An arginine on a loop of the target, the addiction module toxin RelE from Alphaproteobacteria, marked one edge of the binding site, where aspartates of a 93-residue minibinder met its positive charge. From there the binder's third and fourth helices ran across hydrophobic strands to a helix of the target. All structures and binding effects described here, however plausible, were computed and not measured.

Target sequence: MPEVVFGPAARVEIAEAAAWYEARRAGLGEAFVAEIDHIVGRMKSNSRQFPVLHRGIRRALLRHFPYGLFFLIHPDVIHVLACFHSSRDPRGWRERG

Starting binder, the first running best: MKRTQRRLTRQVDADDSLSDDVKAELKEIIKKLAEANENPTLASAKRVWRLVMKLLMKFIFGGEGGDPGDILFELLSLAEKLMDKVLSDDDDQ

A model of the two together, with the target as the first chain:
Amino acid sequence: MPEVVFGPAARVEIAEAAAWYEARRAGLGEAFVAEIDHIVGRMKSNSRQFPVLHRGIRRALLRHFPYGLFFLIHPDVIHVLACFHSSRDPRGWRERG
Amino acid sequence: MKRTQRRLTRQVDADDSLSDDVKAELKEIIKKLAEANENPTLASAKRVWRLVMKLLMKFIFGGEGGDPGDILFELLSLAEKLMDKVLSDDDDQ
């Protein structure tokens, strides 16, 4: 079973998203983190169920939150490099202003 | 970090497969990364990370302007190290 490691940026992104959701409604941040933990279990079981986007980077979409986990597979480690809001991809990217 | 900044800038300038727009975005990231490393704060580290991720997402989903490949992945690694440094700065002082 490969180890799943969250990079420092992914950890910040998850913490900030969870805090944002918790501020909207008590318990919502915990639900967000619980979905991430569920995806970690799926990664450990079969990381290849998540399709490659480009150059080995894969994306796992959360079911109830508009976020994706972006990760790379190494021999003994799955490296989660980012937790990114779905509307931030170029097709749905929106900047303020 | 200055030697790294100069080397990466030369690599960007030398890569004929990249559009002028992609080259400009890469150089801005390199500059902001160097600036953030001189005065590391969570805000500056997050700004650099967002720039790197924005360009990566453009490449992944849009494919425009050539493949910045190794340069972008090196910038990704450097931006992660900056984030790690800033987060590790919660050490006792």
């Amino acid at each position: 079973m490969p180890e799943v490691v969250f990079g420092p940026a992914a950890r910040v992104e998850i913490a900030e998203a969870a805090a944002w959701y918790e501020a909207r409604r008590a318990g919502l941040g915990e639900a967000f983190v619980a979905e991430i933990d569920h995806i970690v279990g799926r990664m450990k079981s079969n990381s290849r169920q998540f399709p490659v986007l480009h150059r080995g980077i894969r994306r796992a979409l959360l079911r109830h939150f508009p976020y994706g986990l972006f990760f790379l597979i190494h021999p003994d480690v799955i490296h989660v490099l980012a937790c990114f809001h779905s509307s931030r991809d170029p097709r749905g990217w929106r900047e303020r202003g | 970090m200055k030697r790294t900044q100069r080397r990466l800038t030369r690599q960007v300038d030398a890569d004929d497969s990249l559009s002028d727009d992609v080259k400009a975005e890469l150089k801005e990231i390199i500059k902001k990364l160097a600036e953030a490393n001189e005065n590391p704060t969570l805000a500056s580290a997050k700004r650099v990370w967002r720039l790197v991720m924005k360009l990566l997402m453009k490449f992944i989903f849009g494919g425009e302007g050539g493949d910045p490949g190794d340069i972008l992945f090196e910038l990704l690694s450097l931006a992660e190290k900056l984030m790690d440094k800033v987060l590790s700065d919660d050490d006792d002082q």

## Mutant 1: M53F+L87E

Judged against the running best, M53F+L87E conferred diminished predicted binding. On binder helix 3, Phe53 kept the target's Ala82 and Phe84 but exchanged Leu81 for Phe70. On helix 4, Glu87 traded the leucine's packing against target Pro8 and Val12 for a salt bridge to Arg11. Nearby contacts shifted too, and binder Trp49 lost its hydrogen bond to target Glu13. An ion pair may have been poor payment for hydrophobic packing, though neither mutation was tested alone.

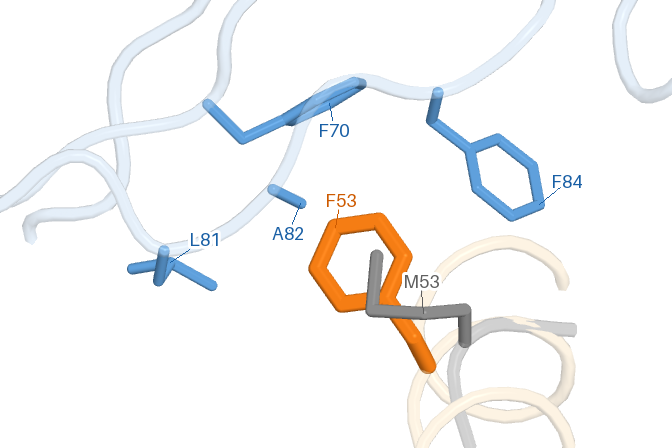
M53F beside target Phe70, Leu81, Ala82 and Phe84, with the old side chain gray, the new one orange and target residues blue. Each close-up shows one of several predicted models, with close polar atoms joined by dashes; the discussion ignores those that don't recur across predictions.

## Mutant 2: L56Q+D70Q

Relative to the running best, L56Q+D70Q made the modelled interaction far weaker. Leu56 on binder helix 3 had rested against target Ile57, and Asp70 on helix 4 had paired with target Arg55. The mutant could not be placed reliably, so its contacts were unknown. Glutamine is polar but uncharged, and probably replaced neither the hydrophobic surface nor the negative charge.

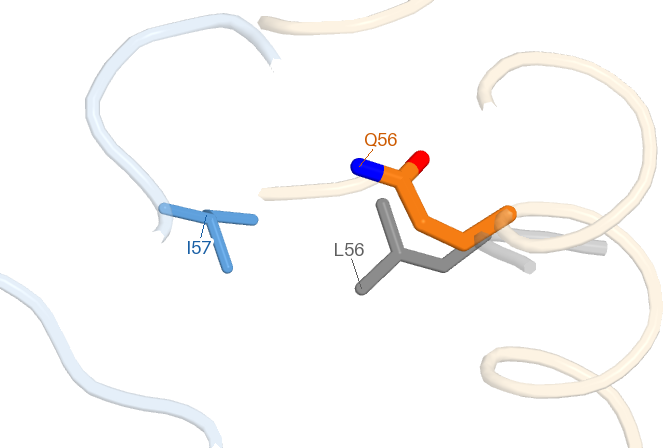
L56Q near target Ile57, with the mutant laid onto the earlier design's pose.

## Mutant 3: F61M

With F61M, the complex was predicted to hold about as well as before. Phe61, on binder helix 3, had lain against target Arg59, Asp89, Pro90 and Arg91, whereas methionine only grazed Arg59 and Ser87. The ring's contacts looked extensive but apparently contributed little, perhaps because most of its partners were charged.

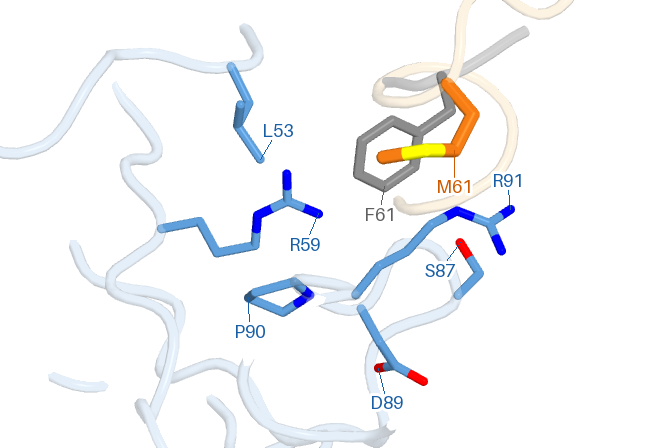
F61M among target Arg59, Ser87, Asp89, Pro90 and Arg91.

## Mutant 4: W49I

The W49I mutant was predicted to engage the target less strongly than the running best did. Trp49 on binder helix 3 had covered target Ala9 and hydrogen-bonded to Glu13. Isoleucine kept only the Ala9 contact, and binder Met83 and Leu87 slipped off target Ala9 and Pro8, respectively. The indole's breadth and its NH donor probably both suited this spot, and isoleucine offered neither.

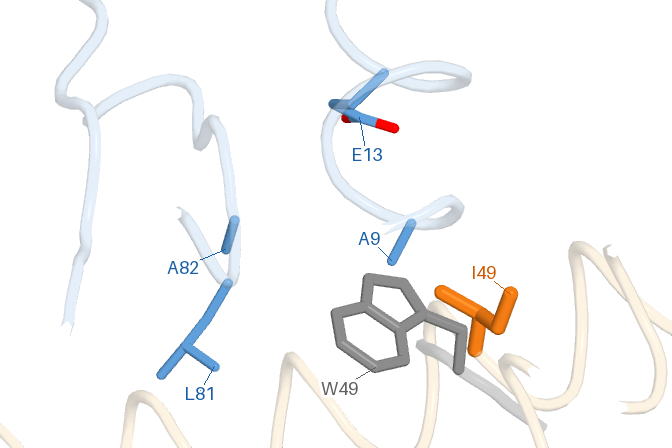
W49I with target Ala9, Glu13, Leu81 and Ala82.

## Mutant 5: L76I

Once the binder acquired L76I, the computed complex was more stable. Leu76 on binder helix 4 had only brushed target Leu81, and Ile76 made no lasting contact. Elsewhere, binder Met57 reached target Trp93 and binder Asp84 formed a salt bridge with target Arg11, while binder Phe61 left target Arg91. The benefit seemed indirect, perhaps a change in how the helices sat. This mutant became the running best.

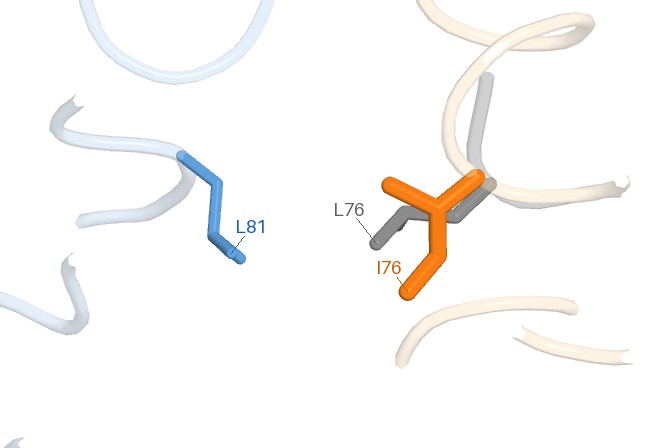
L76I next to target Leu81.

## Mutant 6: R50M+F73L

Compared with the running best, R50M+F73L conferred poorer predicted binding. Phe73 on binder helix 4 had spanned target Arg55, Ile57 and Leu72, and the smaller leucine held none of them. On helix 3, Met50 gave up the arginine's faint touch on target Trp93. The contacts gained with L76I also vanished. Losing the ring seemed the likelier cause, although the two mutations were not separated.

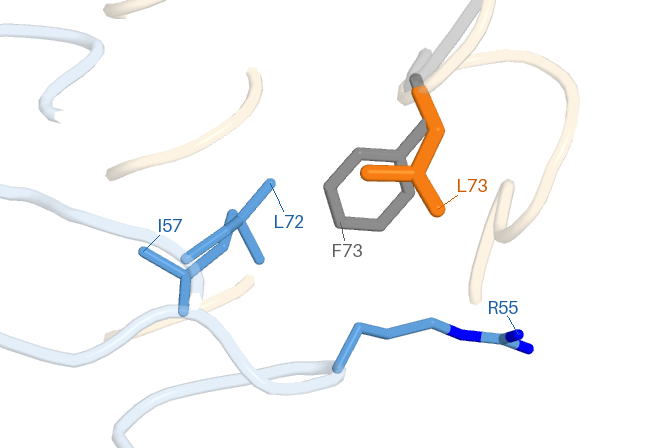
F73L facing target Arg55, Ile57 and Leu72.

## Mutant 7: M53F+M57E+I60L

Relative to the running best, M53F+M57E+I60L made the modelled interaction neither clearly stronger nor weaker. All three lay on binder helix 3. Glu57 abandoned the methionine's contacts with target Phe70, Phe84 and Trp93. However, Phe53 left target Leu81 for Phe70 and Ala82 while keeping Phe84, and Leu60 added target Ile57 and Phe70 to Leu53 and His54. These neighbours may have compensated by covering the vacated hydrophobic surface. The mutations were not kept.

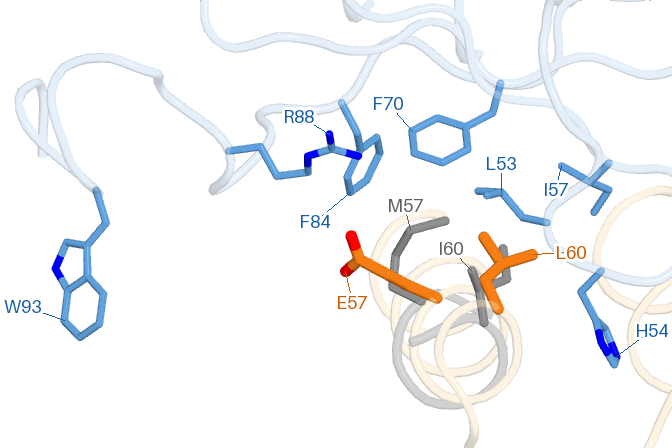
I60L and M57E with target Leu53, His54, Ile57, Phe70, Phe84 and Trp93.

## Mutant 8: K54Q+F61L+F73Y

Owing to K54Q+F61L+F73Y, the predicted complex weakened. On binder helix 3, Gln54 lost the lysine's contact with target Trp93, and Leu61 lost the ring's contact with target Pro90. Binder Tyr73 retained target Arg55 and Ile57, left Leu72, and hydrogen-bonded to His54, including its backbone. A hydroxyl must shed water to make such bonds, so they may have earned little, but any of the three mutations could have caused the decline.

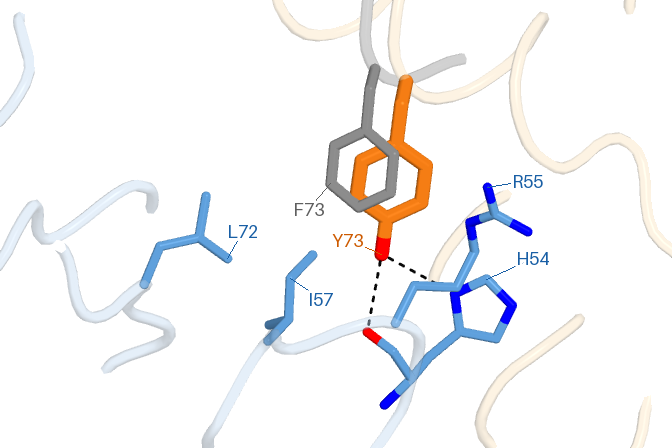
F73Y beside target His54, Arg55, Ile57 and Leu72.

## Mutant 9: F61R+D84E

The F61R+D84E mutant was predicted to engage the target more strongly than the running best did. Binder Arg61 merely skimmed target Pro90 and Arg91, where phenylalanine had rested on Pro90. On helix 4, Glu84 preserved the aspartate's contact with target Pro8 and salt bridge to Arg11. Packing against target Leu81 and Trp93 was lost, so the contacts did not explain the gain, though a longer acid might have reached Arg11 more comfortably. Both mutations were carried forward.

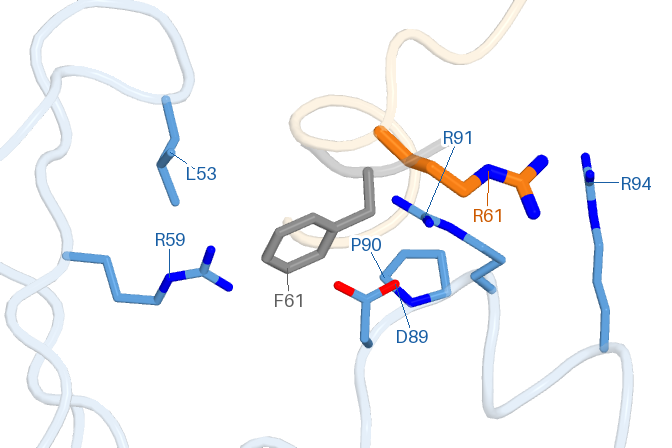
F61R among target Arg59, Asp89, Pro90, Arg91 and Arg94.

## Mutant 10: K46H+F59H+D67Y

When the binder took on K46H+F59H+D67Y, the complex was expected to be far less stable. Lys46 on binder helix 3 had paired with target Glu16, Asp67 in the following loop had paired with target Arg55, and binder Phe59 had just reached target His54. No trustworthy bound arrangement emerged. Histidine is mostly neutral and tyrosine uncharged, so the likely cost was the salt bridges at both ends of the site.

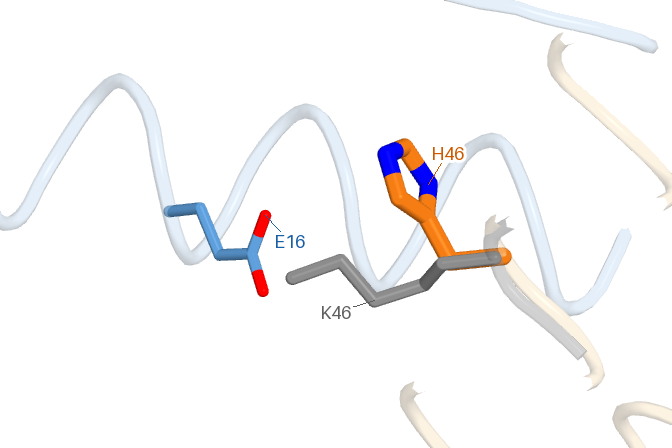
K46H near target Glu16, with the mutant superimposed on the earlier design's pose.

## Mutant 11: G69S

Judged against the running best, G69S conferred essentially no change in predicted binding. Gly69, early in binder helix 4, had scarcely met target Arg55. Serine leaned on that arginine and hydrogen-bonded to target His54. Competition from water may have cancelled the value of the new bond, and the running best stayed as it was.

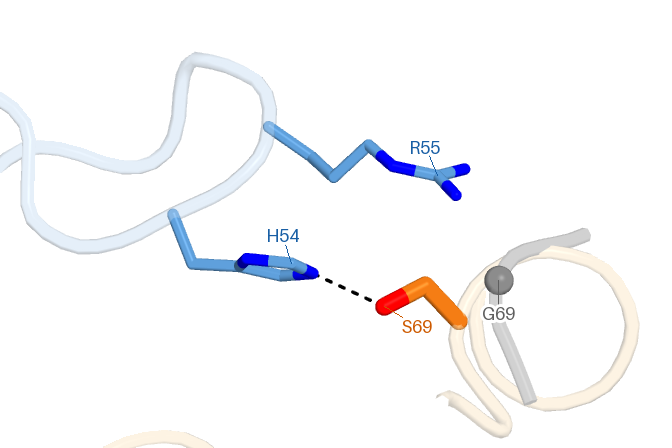
G69S with target His54 and Arg55.

## Mutant 12: E80M+L87M

Relative to the running best, E80M+L87M made the computed interaction much weaker. On binder helix 4, Glu80 had lain against target Pro8 and hydrogen-bonded to His79, while binder Leu87 had covered target Pro8 and Val12. The mutant's placement was too uncertain to assign contacts. Methionine would be a poor substitute for a carboxylate at 80, and its flexible chain may have fitted less snugly at 87.

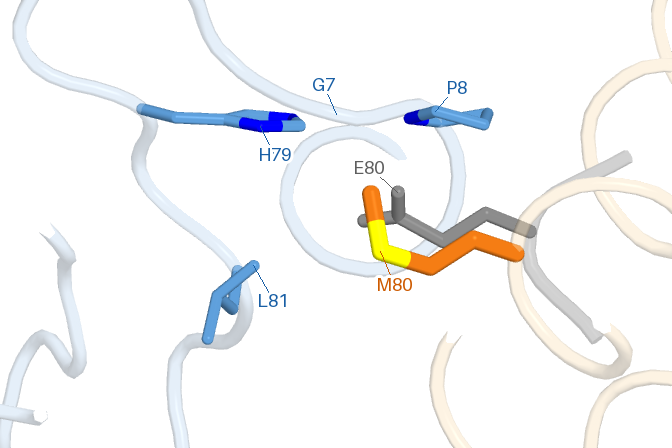
E80M beside target Gly7, Pro8, His79 and Leu81.

## Mutant 13: W49L+L56M

Owing to W49L+L56M, the modelled complex weakened greatly. Binder Leu49 still touched target Ala9 but could not hydrogen-bond to Glu13, while binder Met56 kept the contact with target Ile57. Binder Ile60 gained Ile57 too, but Met83 lost target Ala9, and Leu87 lost target Pro8 and Val12. The resemblance to W49I suggested that tryptophan helped seat helix 4, though L56M may have added to the damage.

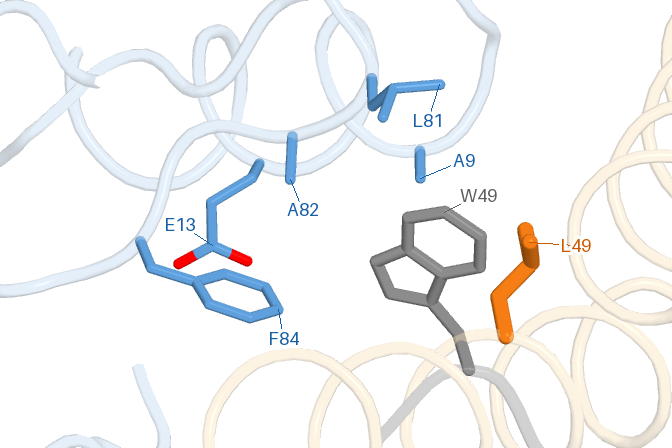
W49L with target Ala9, Glu13, Leu81, Ala82 and Phe84.

## Mutant 14: V52I+F59I+G69S

The V52I+F59I+G69S mutant was expected to engage the target more strongly than the running best did. On binder helix 3, position 52 stayed clear of the target, while Ile59 settled against target His54, which phenylalanine had hardly reached. Binder Ser69 again bonded to His54 and leaned on target Arg55. Since G69S alone had been neutral, the gain presumably needed one or both isoleucines, possibly together with the serine. All three entered the running best.

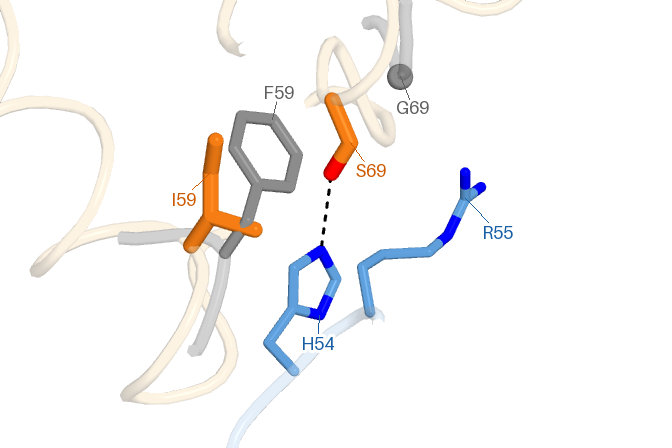
G69S and F59I around target His54 and Arg55.

## Mutant 15: D91A

After the binder acquired D91A, the predicted complex was about as stable as before. At the far end of binder helix 4, neither aspartate nor alanine made a persistent target contact, which probably explained why the charge was dispensable. The mutation was not retained.

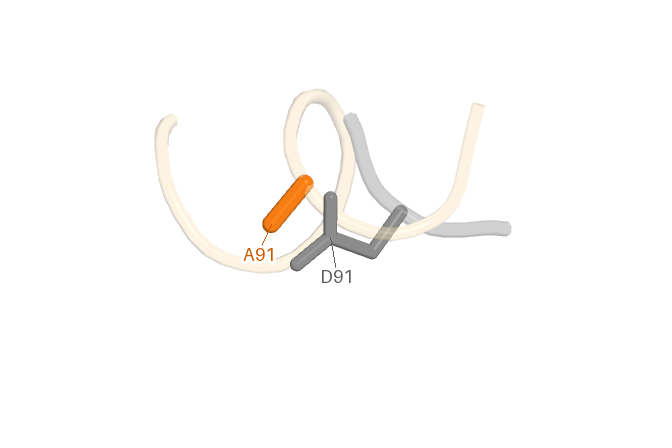
D91A, with no target residue near enough to be drawn.

## Mutant 16: K46R+I59E+E80Q

Set against the running best, K46R+I59E+E80Q conferred diminished computed binding. Binder Arg46 maintained the salt bridge to target Glu16 and added contact with Val12. Binder Glu59 largely withdrew from target His54. Binder Gln80 stayed on target Pro8 but hydrogen-bonded to the Ala9 backbone instead of His79. With the charge at 46 conserved, the loosened hold on these target histidines was the more plausible cause.

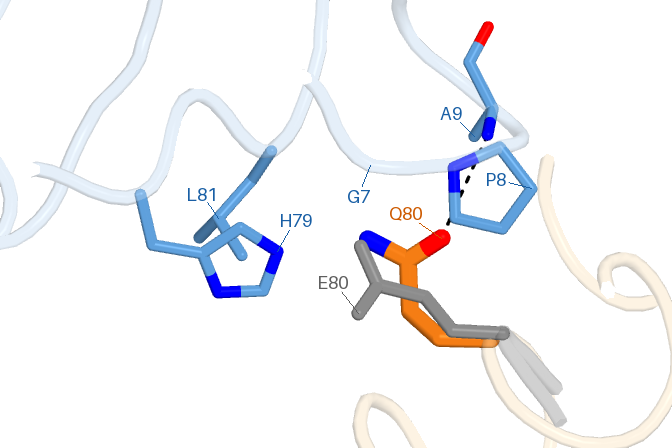
E80Q near target Pro8, Ala9 and His79.

## Mutant 17: M53Y+L87Y

Relative to the running best, M53Y+L87Y made the predicted interaction far weaker. Binder Met53 had packed against the target strand bearing Phe84, and binder Leu87 against target Pro8 and Val12. No dependable binding geometry was found for the mutant. Bulky, rigid rings with polar tips may have been hard to accommodate at either hydrophobic patch.

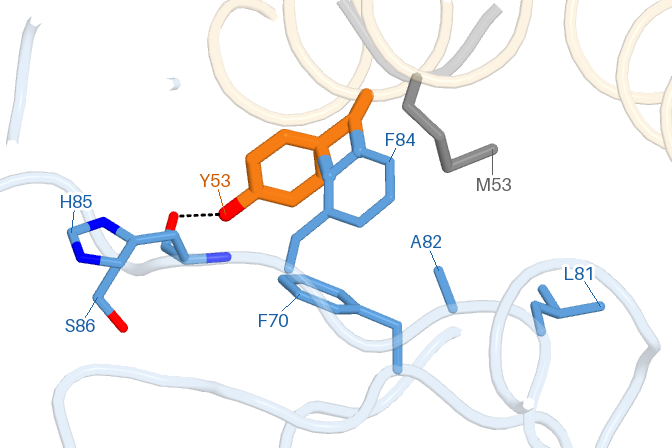
M53Y among target Phe70, Leu81, Ala82 and Phe84.

## Mutant 18: E28H+K54N+D90M

Owing to E28H+K54N+D90M, the modelled complex strengthened. These positions, on binder helices 2, 3 and 4 respectively, had no stable contact with the target before or after, so the contacts offered no explanation. The mutant became the running best.

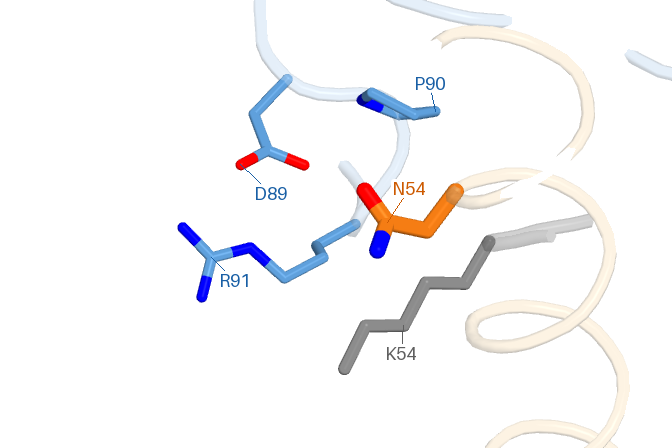
K54N with target Asp89, Pro90 and Arg91.

## The resulting design and its site

Mutant 18 was the best design overall, with a confidently modelled interface and far better predicted binding than the start. It carried E28H+V52I+K54N+F59I+F61R+G69S+L76I+D84E+D90M.

Final binder: MKRTQRRLTRQVDADDSLSDDVKAELKHIIKKLAEANENPTLASAKRVWRLIMNLLMKIIRGGEGGDPSDILFELISLAEKLMEKVLSDMDDQ

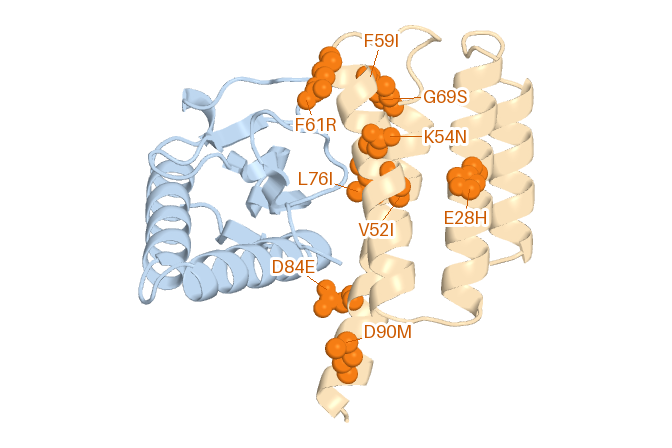
The whole final complex, with the target pale blue, the binder pale orange and side chains that differ from the start as orange spheres.

The predictions favored a hydrophobic binder face with complementary charges at its edges. Against the target's helix, they favored Trp49 for Ala9 and Glu13, with binder Met83 and Leu87 over target Pro8 and Val12. Across the strands and adjoining loop, binder Met53, Leu56, Met57, Ile59 and Ile60 supplied nonpolar packing, and Phe73 laid a ring on target Arg55 and Ile57. Around this core, binder Lys46 met target Glu16, binder Asp67 and Asp70 met target Arg55, binder Glu80 met target His79, and binder Glu84 met target Arg11. Isoleucine was preferred to leucine at binder position 76, position 61 needed no ring, and Ser69 added a hydrogen bond that brought no gain alone.

The clearest thing to avoid in the binder was a smaller aliphatic residue at 49. On the less certain evidence of combined mutations, the predictions also disfavored neutralizing the charges at 46, 67, 70 or 80, replacing Phe73 or Leu87, and placing polar groups at 53, 56 or 59.